Side chains at the interface of a minibinder and NTA monooxygenase component B

The target, bacterial nitrilotriacetate monooxygenase component B: MVSPEQFRDVMARHAAGVTVVTTAGPTGYHGVTVTAFCPLSLDPPLVLVCIDRQQQSHRLLETAAGWVVNLLSRDQEFLAEQFAGRAPLADSRFSRLPHHLGPLGIPRLDGCLAWIDCRPWARYEGGDHSIFVGQVVALDLGPANDPLIYFERQYYELAW

The starting design, an 81-residue minibinder: MSERYAKNIIKIEKELRLTREELEELIELLKELVEKYNSDDRYLMNVVVEAEPDEDDPDYYNVHVKLYLVELSEEFRERLR

Backbone model:
Amino acid sequence: MVSPEQFRDVMARHAAGVTVVTTAGPTGYHGVTVTAFCPLSLDPPLVLVCIDRQQQSHRLLETAAGWVVNLLSRDQEFLAEQFAGRAPLADSRFSRLPHHLGPLGIPRLDGCLAWIDCRPWARYEGGDHSIFVGQVVALDLGPANDPLIYFERQYYELAW
Amino acid sequence: MSERYAKNIIKIEKELRLTREELEELIELLKELVEKYNSDDRYLMNVVVEAEPDEDDPDYYNVHVKLYLVELSEEFRERLR
């Protein structure tokens, strides 16, 4: 039987780009840091994110009209930490975070590599997480930059 | 052409070994610093503090601090209004 510790140690070796998933709810805007993101389909255009069932963001996404996947640049580690819940002293108000609204009225964080605006398509259970599949209704590239990478439980940038 | 929301982004990262009293003093200093910078519309400041008791000496903590200071661009600050 694979232990949770063994699973986490092996998965830490999987280098991944860092995203923040943003959404709008009844009480305002919300965000959650996600590395479990995957482009899924070209026709229809679909992506997925995996969210821990115990997180507040899971409850918010279950009833959300849509969400944005924000692909973080090398300069945005501070956002990744904030939306992972590791910066409790940070100002949590979206009004102070650099952002603009996408076509669904959901925040796109400024300075990201790209933005992916999604409507709910499907949701599946995957153990302690759910797979949220979104239909992509809009895409845009942000400023040219390098990605923020998560590897071995630390943030890295590409070497040139 | 790149559009930037920030003029400057600074990261300071430190590993420290502190007593409980020293750790409490550090946290209060960081709270004051965060309040100072986040009250100024030119800046955003985040701080991450992770502390674990030392395995060998219960009077000490092993502390990892990451501090991020973002100086926002004038262009972005105009859009917040």

The site on the target centres on a helix bearing Glu77, Phe78, Glu81 and Gln82, which faces strands 2 and 3 of the binder. The target loop that follows presents Arg86, Ala87 and Leu89, with Leu89 meeting the binder's first helix. Further along, target Arg96 hydrogen-bonds to the binder's backbone, while target Leu97, Pro98 and Asp110 meet its second helix.

All structures and effects described here are computer predictions, evaluated where the two proteins meet, and none is measured. Each step makes substitutions in the parent, meaning the best design so far, and is compared with it.

Step 1. Asp40Ser and Asn46Leu together are predicted to be neutral. Binder residue 40 lies in a loop and bonds to target Arg96 through its backbone, which serine does as well. On binder strand 2, Asn46 hydrogen-bonds to target Gln82 and the backbone of Phe78. Leucine cannot make these bonds, but it packs against Phe78, Glu81, Gln82, Ala87 and Ala90, perhaps in compensation. The starting design remains the parent.

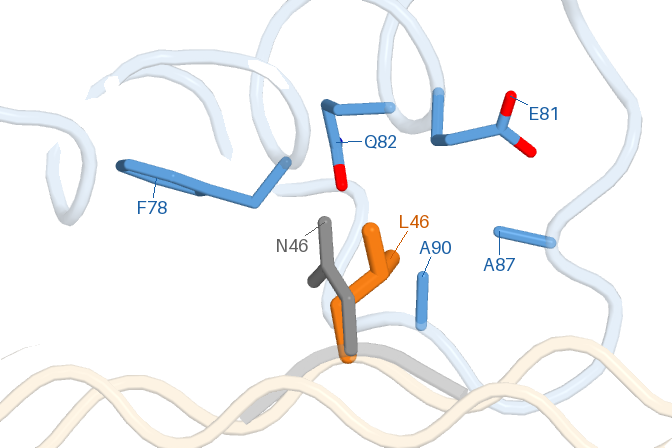
Asn46Leu beside target Phe78, Glu81, Gln82, Ala87 and Ala90, with the old side chain gray, the new one orange and the target's residues blue. Only one of the repeated predictions is pictured each time, with dashes for its possible hydrogen bonds; the text counts only contacts that most of the models share.

Step 2. With Lys31Arg, predicted binding is essentially unchanged. Both side chains reach from binder helix 1 to target Leu89, and both have a hydrocarbon stem suited to lying against a leucine. Binder Asn46 loses touch with target Ala87 at no evident cost. The substitution is not kept.

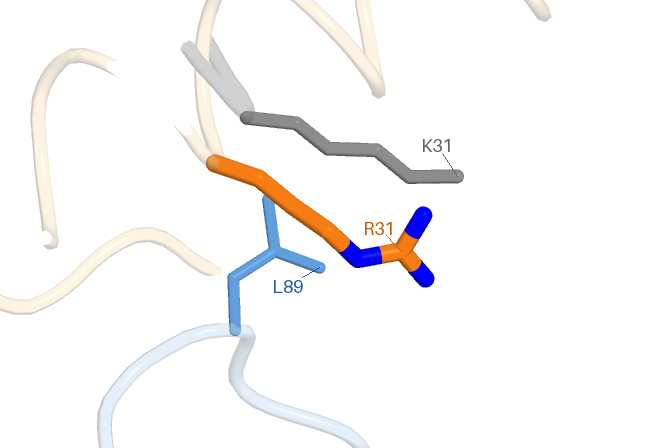
Lys31Arg and target Leu89.

Step 3. Val34Ala comes out ahead in the prediction. This residue, one turn further along binder helix 1, rests against target Leu89 before and after. Alanine favors a helix more than the β-branched valine does, and may leave Leu89 more room. The contacts themselves do not explain the gain, since the only other change is a lost salt bridge from binder Arg4 to target Asp75. The Ala34 design becomes the parent.

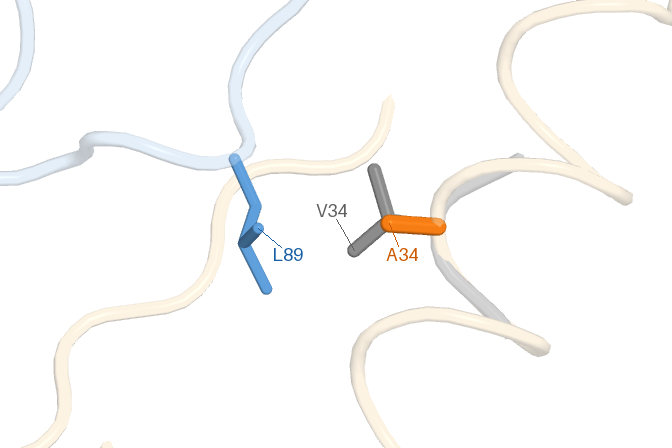
Val34Ala and target Leu89.

Step 4. Asn38Tyr reduces predicted binding. Binder Asn38, in helix 1, makes a backbone hydrogen bond to target Arg96. Tyrosine lies against target Asp91 instead, and that bond disappears, as does the contact of binder Ala34 with target Leu89. Since tyrosine has the same backbone atoms, its bulk probably pushes the helix out of position. The parent stays.

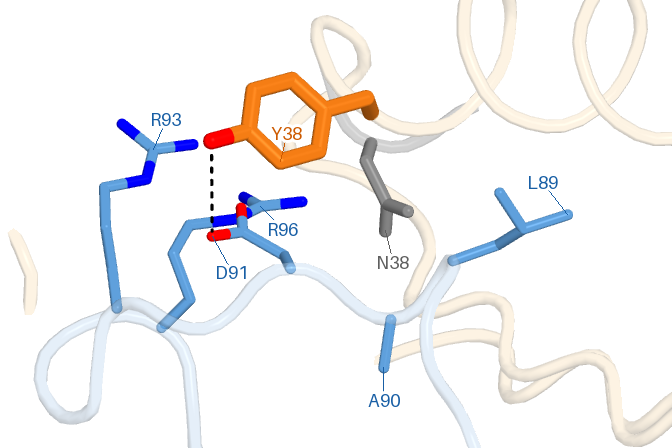
Asn38Tyr near target Leu89, Ala90, Asp91, Arg93 and Arg96.

Step 5. Asn38Asp with Lys66Glu is far less likely to bind, by the model. The complex has no reliable predicted arrangement, so we can reason only from the parent. There, binder Lys66 on strand 3 forms a salt bridge with target Glu77, close to Glu81, and a glutamate would face like charges. Asp38 would add another negative charge near target Asp91. Repulsion is plausible at either place, but the two cannot be separated, and both are discarded.

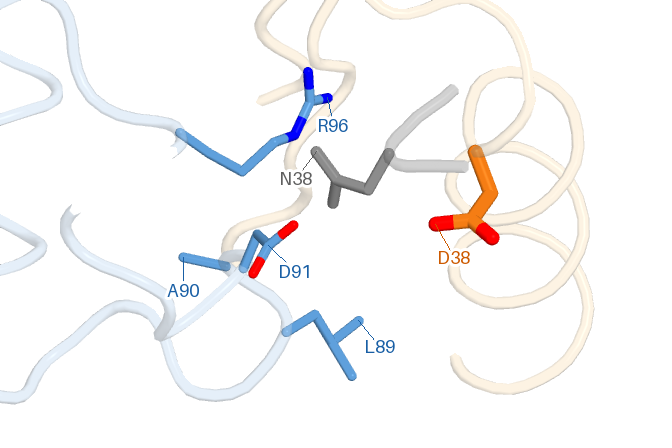
Asn38Asp, with the variant laid onto the parent's pose, near target Leu89, Ala90, Asp91 and Arg96.

Step 6. Predicted affinity decreases with Asn46Gly. The binder's asparagine packs against target Phe78 and Ala87 and hydrogen-bonds to Phe78 and Gln82, whereas glycine only grazes Gln82. The binder shifts, losing the Tyr43 bond to target Arg96 and the Lys66 salt bridge to target Glu77. Removing the side chain probably leaves a gap, and glycine also tends to destabilize strands. Asn46 stays.

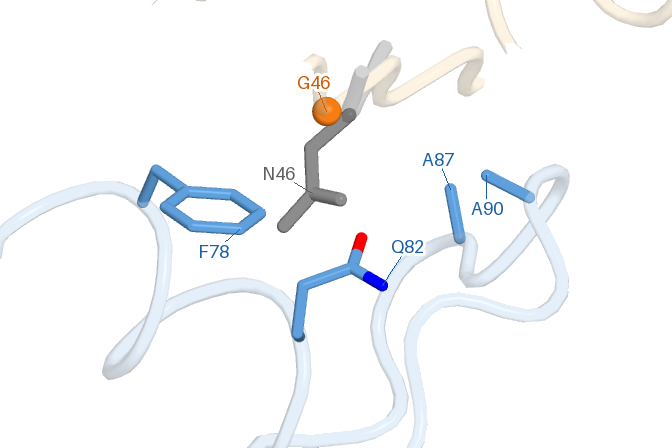
Asn46Gly with target Phe78, Gln82, Ala87 and Ala90.

Step 7. Leu30Phe and Arg79Ala leave predicted binding about where it was. In binder helix 1, phenylalanine packs against target Leu89, which Leu30 hardly reaches. In binder helix 2, alanine gives up the arginine's salt bridge to target Asp110 and its hydrogen bond to the backbone of His99. The binder also repositions. A gain may be cancelling a loss, or neither substitution may matter much. Neither is carried forward.

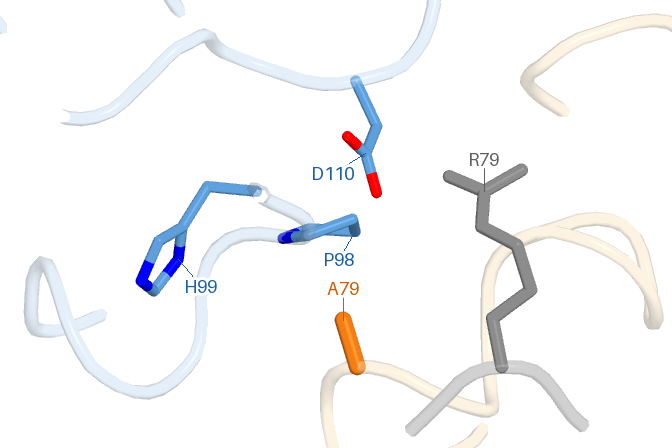
Arg79Ala, with the parent laid onto the new pose, near target Pro98, His99 and Asp110.

Step 8. The pair Tyr5Asp and Tyr37Thr is predicted to be strongly deleterious. Binder Tyr5, in the N-terminal loop, covers target Pro98, Asp110 and Gly111. Aspartate still touches the first two, but sets its negative charge beside that of Asp110. Binder Tyr37 in helix 1 only brushes target Arg96, and threonine makes no lasting contact. Trading a ring for a repelling charge is the likelier cause, though this step does not isolate it. The parent is retained.

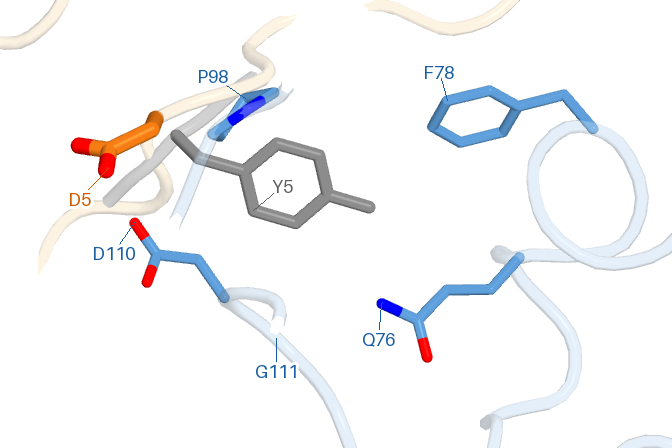
Tyr5Asp among target Gln76, Phe78, Pro98, Asp110 and Gly111.

Step 9. Leu30Ile with Tyr68Trp comes out behind in the prediction. On binder strand 3, Tyr68 lies against target Glu77, Phe78 and Glu81 and hydrogen-bonds to Glu77. Tryptophan keeps those neighbors without the bond. Binder Ile30 gains contact with target Leu89 while binder Val47 loses it. The larger ring may fit poorly, or the branched isoleucine may disturb the packing around Leu89. Both are dropped.

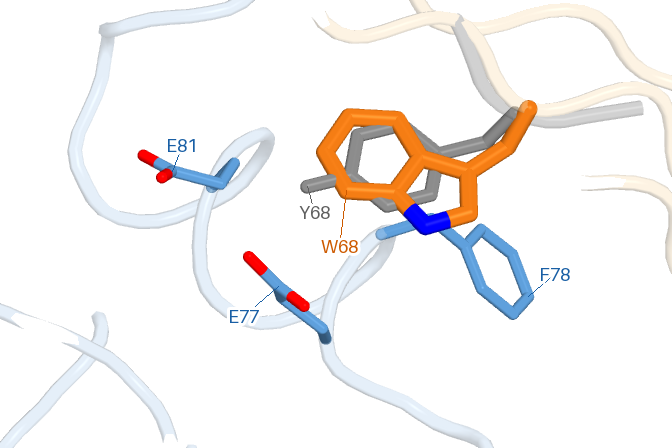
Tyr68Trp against target Glu77, Phe78 and Glu81.

Step 10. Asp41Gly plus Val47Phe lowers predicted affinity. Binder Asp41, in a loop, has a marginal contact with target Arg96 that glycine lacks. On binder strand 2, Phe47 keeps the valine's contact with target Leu89 and adds Pro88. However, binder Asp40 and Tyr43 both lose their backbone bonds to target Arg96. A looser loop or a wedging ring could each account for that, and the parent stands.

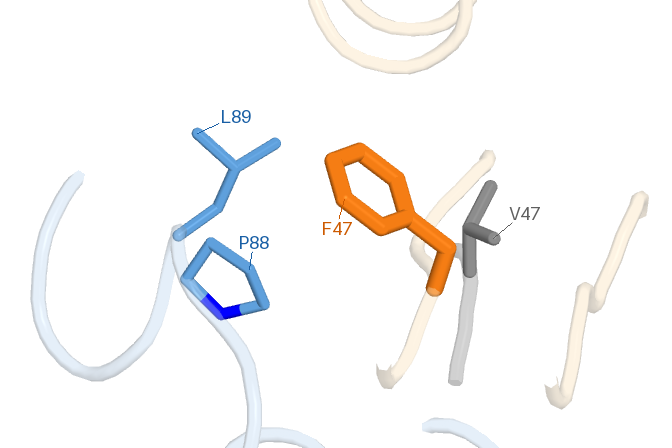
Val47Phe beside target Pro88 and Leu89.

Step 11. Met1Ile makes the design less likely to bind, by the model. Neither residue has a persistent contact with the target from the binder's N terminus. Some distant contacts lapse, including the bond from binder Arg79 to the backbone of target His99, but nothing local explains the result. Met1 is kept.

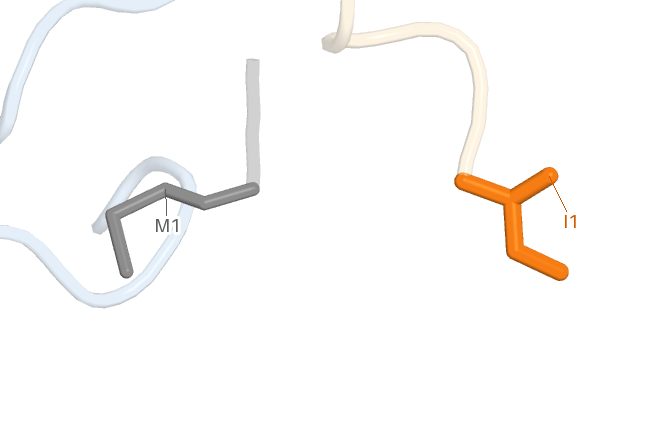
Met1Ile, with the parent laid onto the new pose and no target residue near enough to be drawn.

Step 12. With Asn46Tyr and Tyr68Asn, predicted binding is reduced. Binder Tyr46 bonds to the backbone of target Glu81 and packs against Glu81, Gln82, Pro88 and Asp91, but leaves Phe78. Binder Asn68 scarcely reaches Phe78 and loses the tyrosine's hold on Glu77 and Glu81. The binder shifts, and the new contacts apparently fail to make up for uncovering the target's Phe78. Neither substitution is adopted.

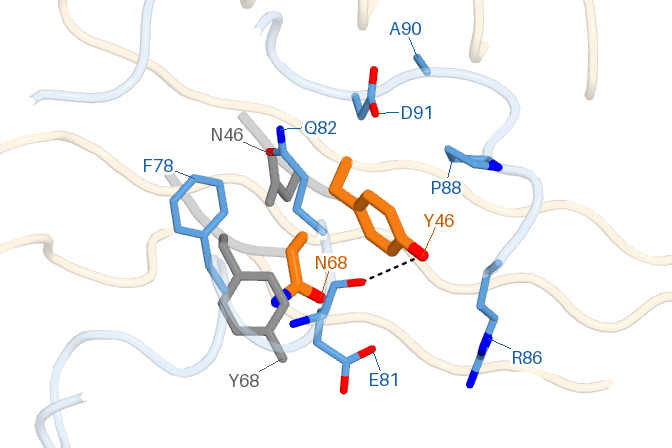
Asn46Tyr and Tyr68Asn with target Phe78, Glu81, Gln82, Arg86, Pro88, Ala90 and Asp91.

Step 13. Tyr43Gln is predicted to be deleterious. Binder Tyr43, on strand 2, bonds to target Arg96 through its backbone. Glutamine has no stable contact with the target, and binder Asp40 loses its bond to Arg96 too. The ring may support the local fold that presents these backbone groups. The parent keeps Tyr43.

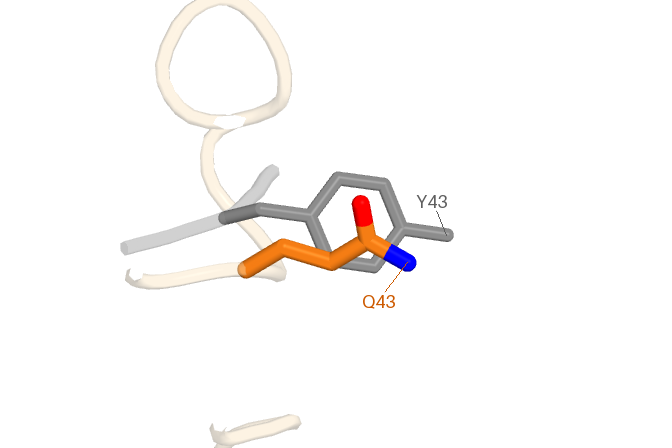
Tyr43Gln, with no target residue near enough to be drawn.

Step 14. Ala34Asp combined with Tyr68Asn falls far behind in the prediction. The model cannot place this binder with confidence. Judging from the parent, binder Asp34 would put a charge beside the hydrophobic target Leu89, and binder Asn68 would remove the ring lying on target Phe78. Each would spoil a nonpolar contact, but their shares are unknown. Both are discarded.

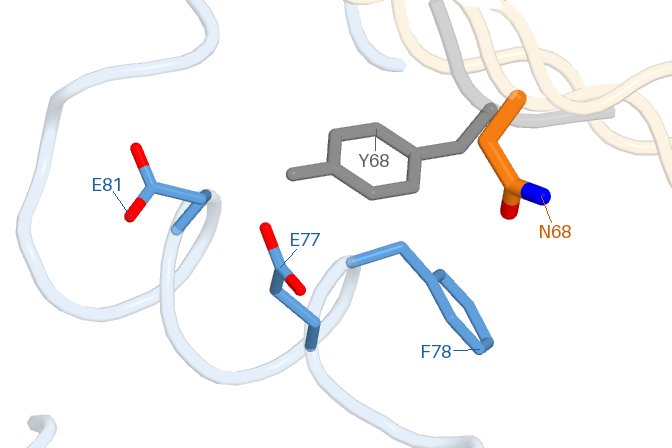
Tyr68Asn, with the variant laid onto the parent's pose, near target Glu77, Phe78 and Glu81.

Step 15. Asn46Ile has little effect on predicted affinity. Isoleucine loses the asparagine's hydrogen bonds but packs against target Phe78 and Gln82. Nearby, binder Val47 gains a backbone bond with target Leu89, and binder Glu50 a salt bridge with target Arg86. Together with steps 1 and 6, this suggests that filling the space matters more here than hydrogen bonding does. The parent is unchanged.

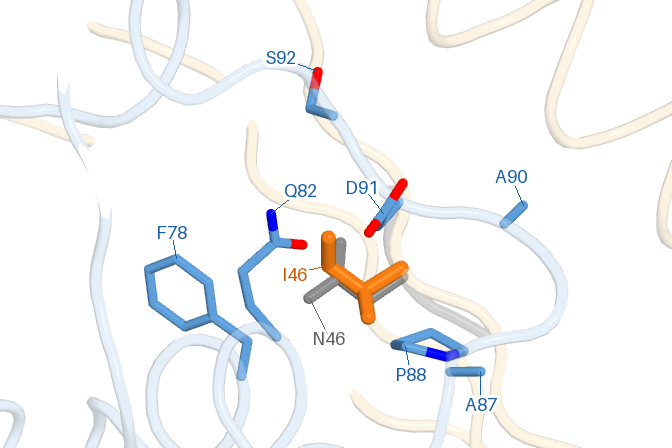
Asn46Ile among target Phe78, Gln82, Ala87, Pro88, Ala90, Asp91 and Ser92.

Step 16. Tyr68Phe and Phe76Thr greatly improve predicted binding. Binder Phe68 keeps the packing against target Glu77, Phe78 and Glu81 without the hydroxyl's bond to Glu77, so losing that bond is a doubtful explanation for step 9. In binder helix 2, Phe76 touches target Leu97 and Pro98, while threonine touches only Pro98. Binder Leu80 now packs against both, which suggests that the smaller residue lets the helix settle differently. Neither substitution is tested alone, so the credit belongs to the pair, and both are kept.

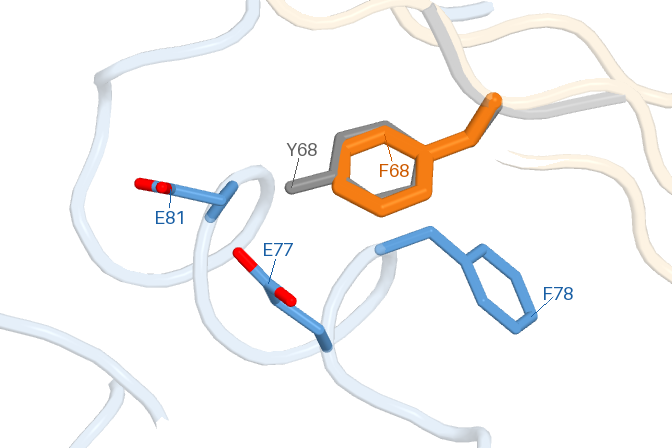
Tyr68Phe against target Glu77, Phe78 and Glu81.

The best design overall carries Val34Ala, Tyr68Phe and Phe76Thr. It has a confidently modelled interface and comes out far ahead of the starting design in the prediction.

Its sequence: MSERYAKNIIKIEKELRLTREELEELIELLKELAEKYNSDDRYLMNVVVEAEPDEDDPDYYNVHVKLFLVELSEETRERLR

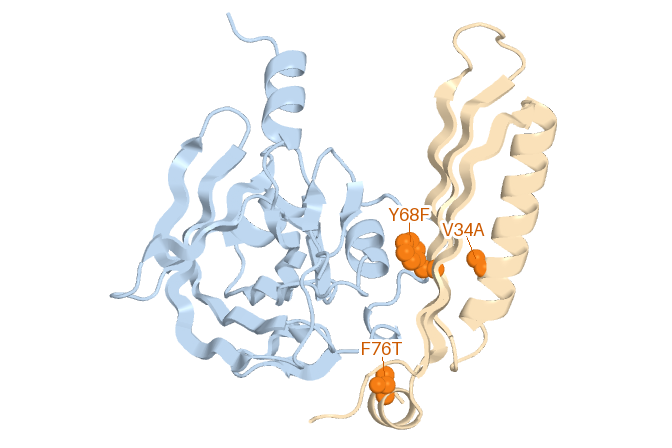
The final complex, with the target pale blue, the binder pale orange and the side chains that differ from the start shown as orange spheres.

What, then, does this target want? Over its Phe78 helix, the predictions favor a phenyl-sized ring at binder position 68 and a medium side chain such as asparagine, leucine or isoleucine at 46, supported by Val48 and Val70. Beside target Leu89 they favor alanine over valine at binder position 34, and accept lysine or arginine at 31. At target Arg96 they favor preserving the binder's backbone hydrogen bonds, with Asn38 and Tyr43 in place. Around target Pro98 they favor binder Tyr5 and, in combination with Phe68, the small Thr76 with Leu80 packing alongside.

The predictions disfavor glycine at binder position 46, tyrosine at 38 and glutamine at 43. On the weaker evidence of paired substitutions, they also favor keeping binder Lys66 opposite target Glu77 and Glu81, and avoiding tryptophan or asparagine at 68 and extra bulk at 47. Above all, every design that falls far behind adds a negative charge next to a target carboxylate or to the target's Leu89.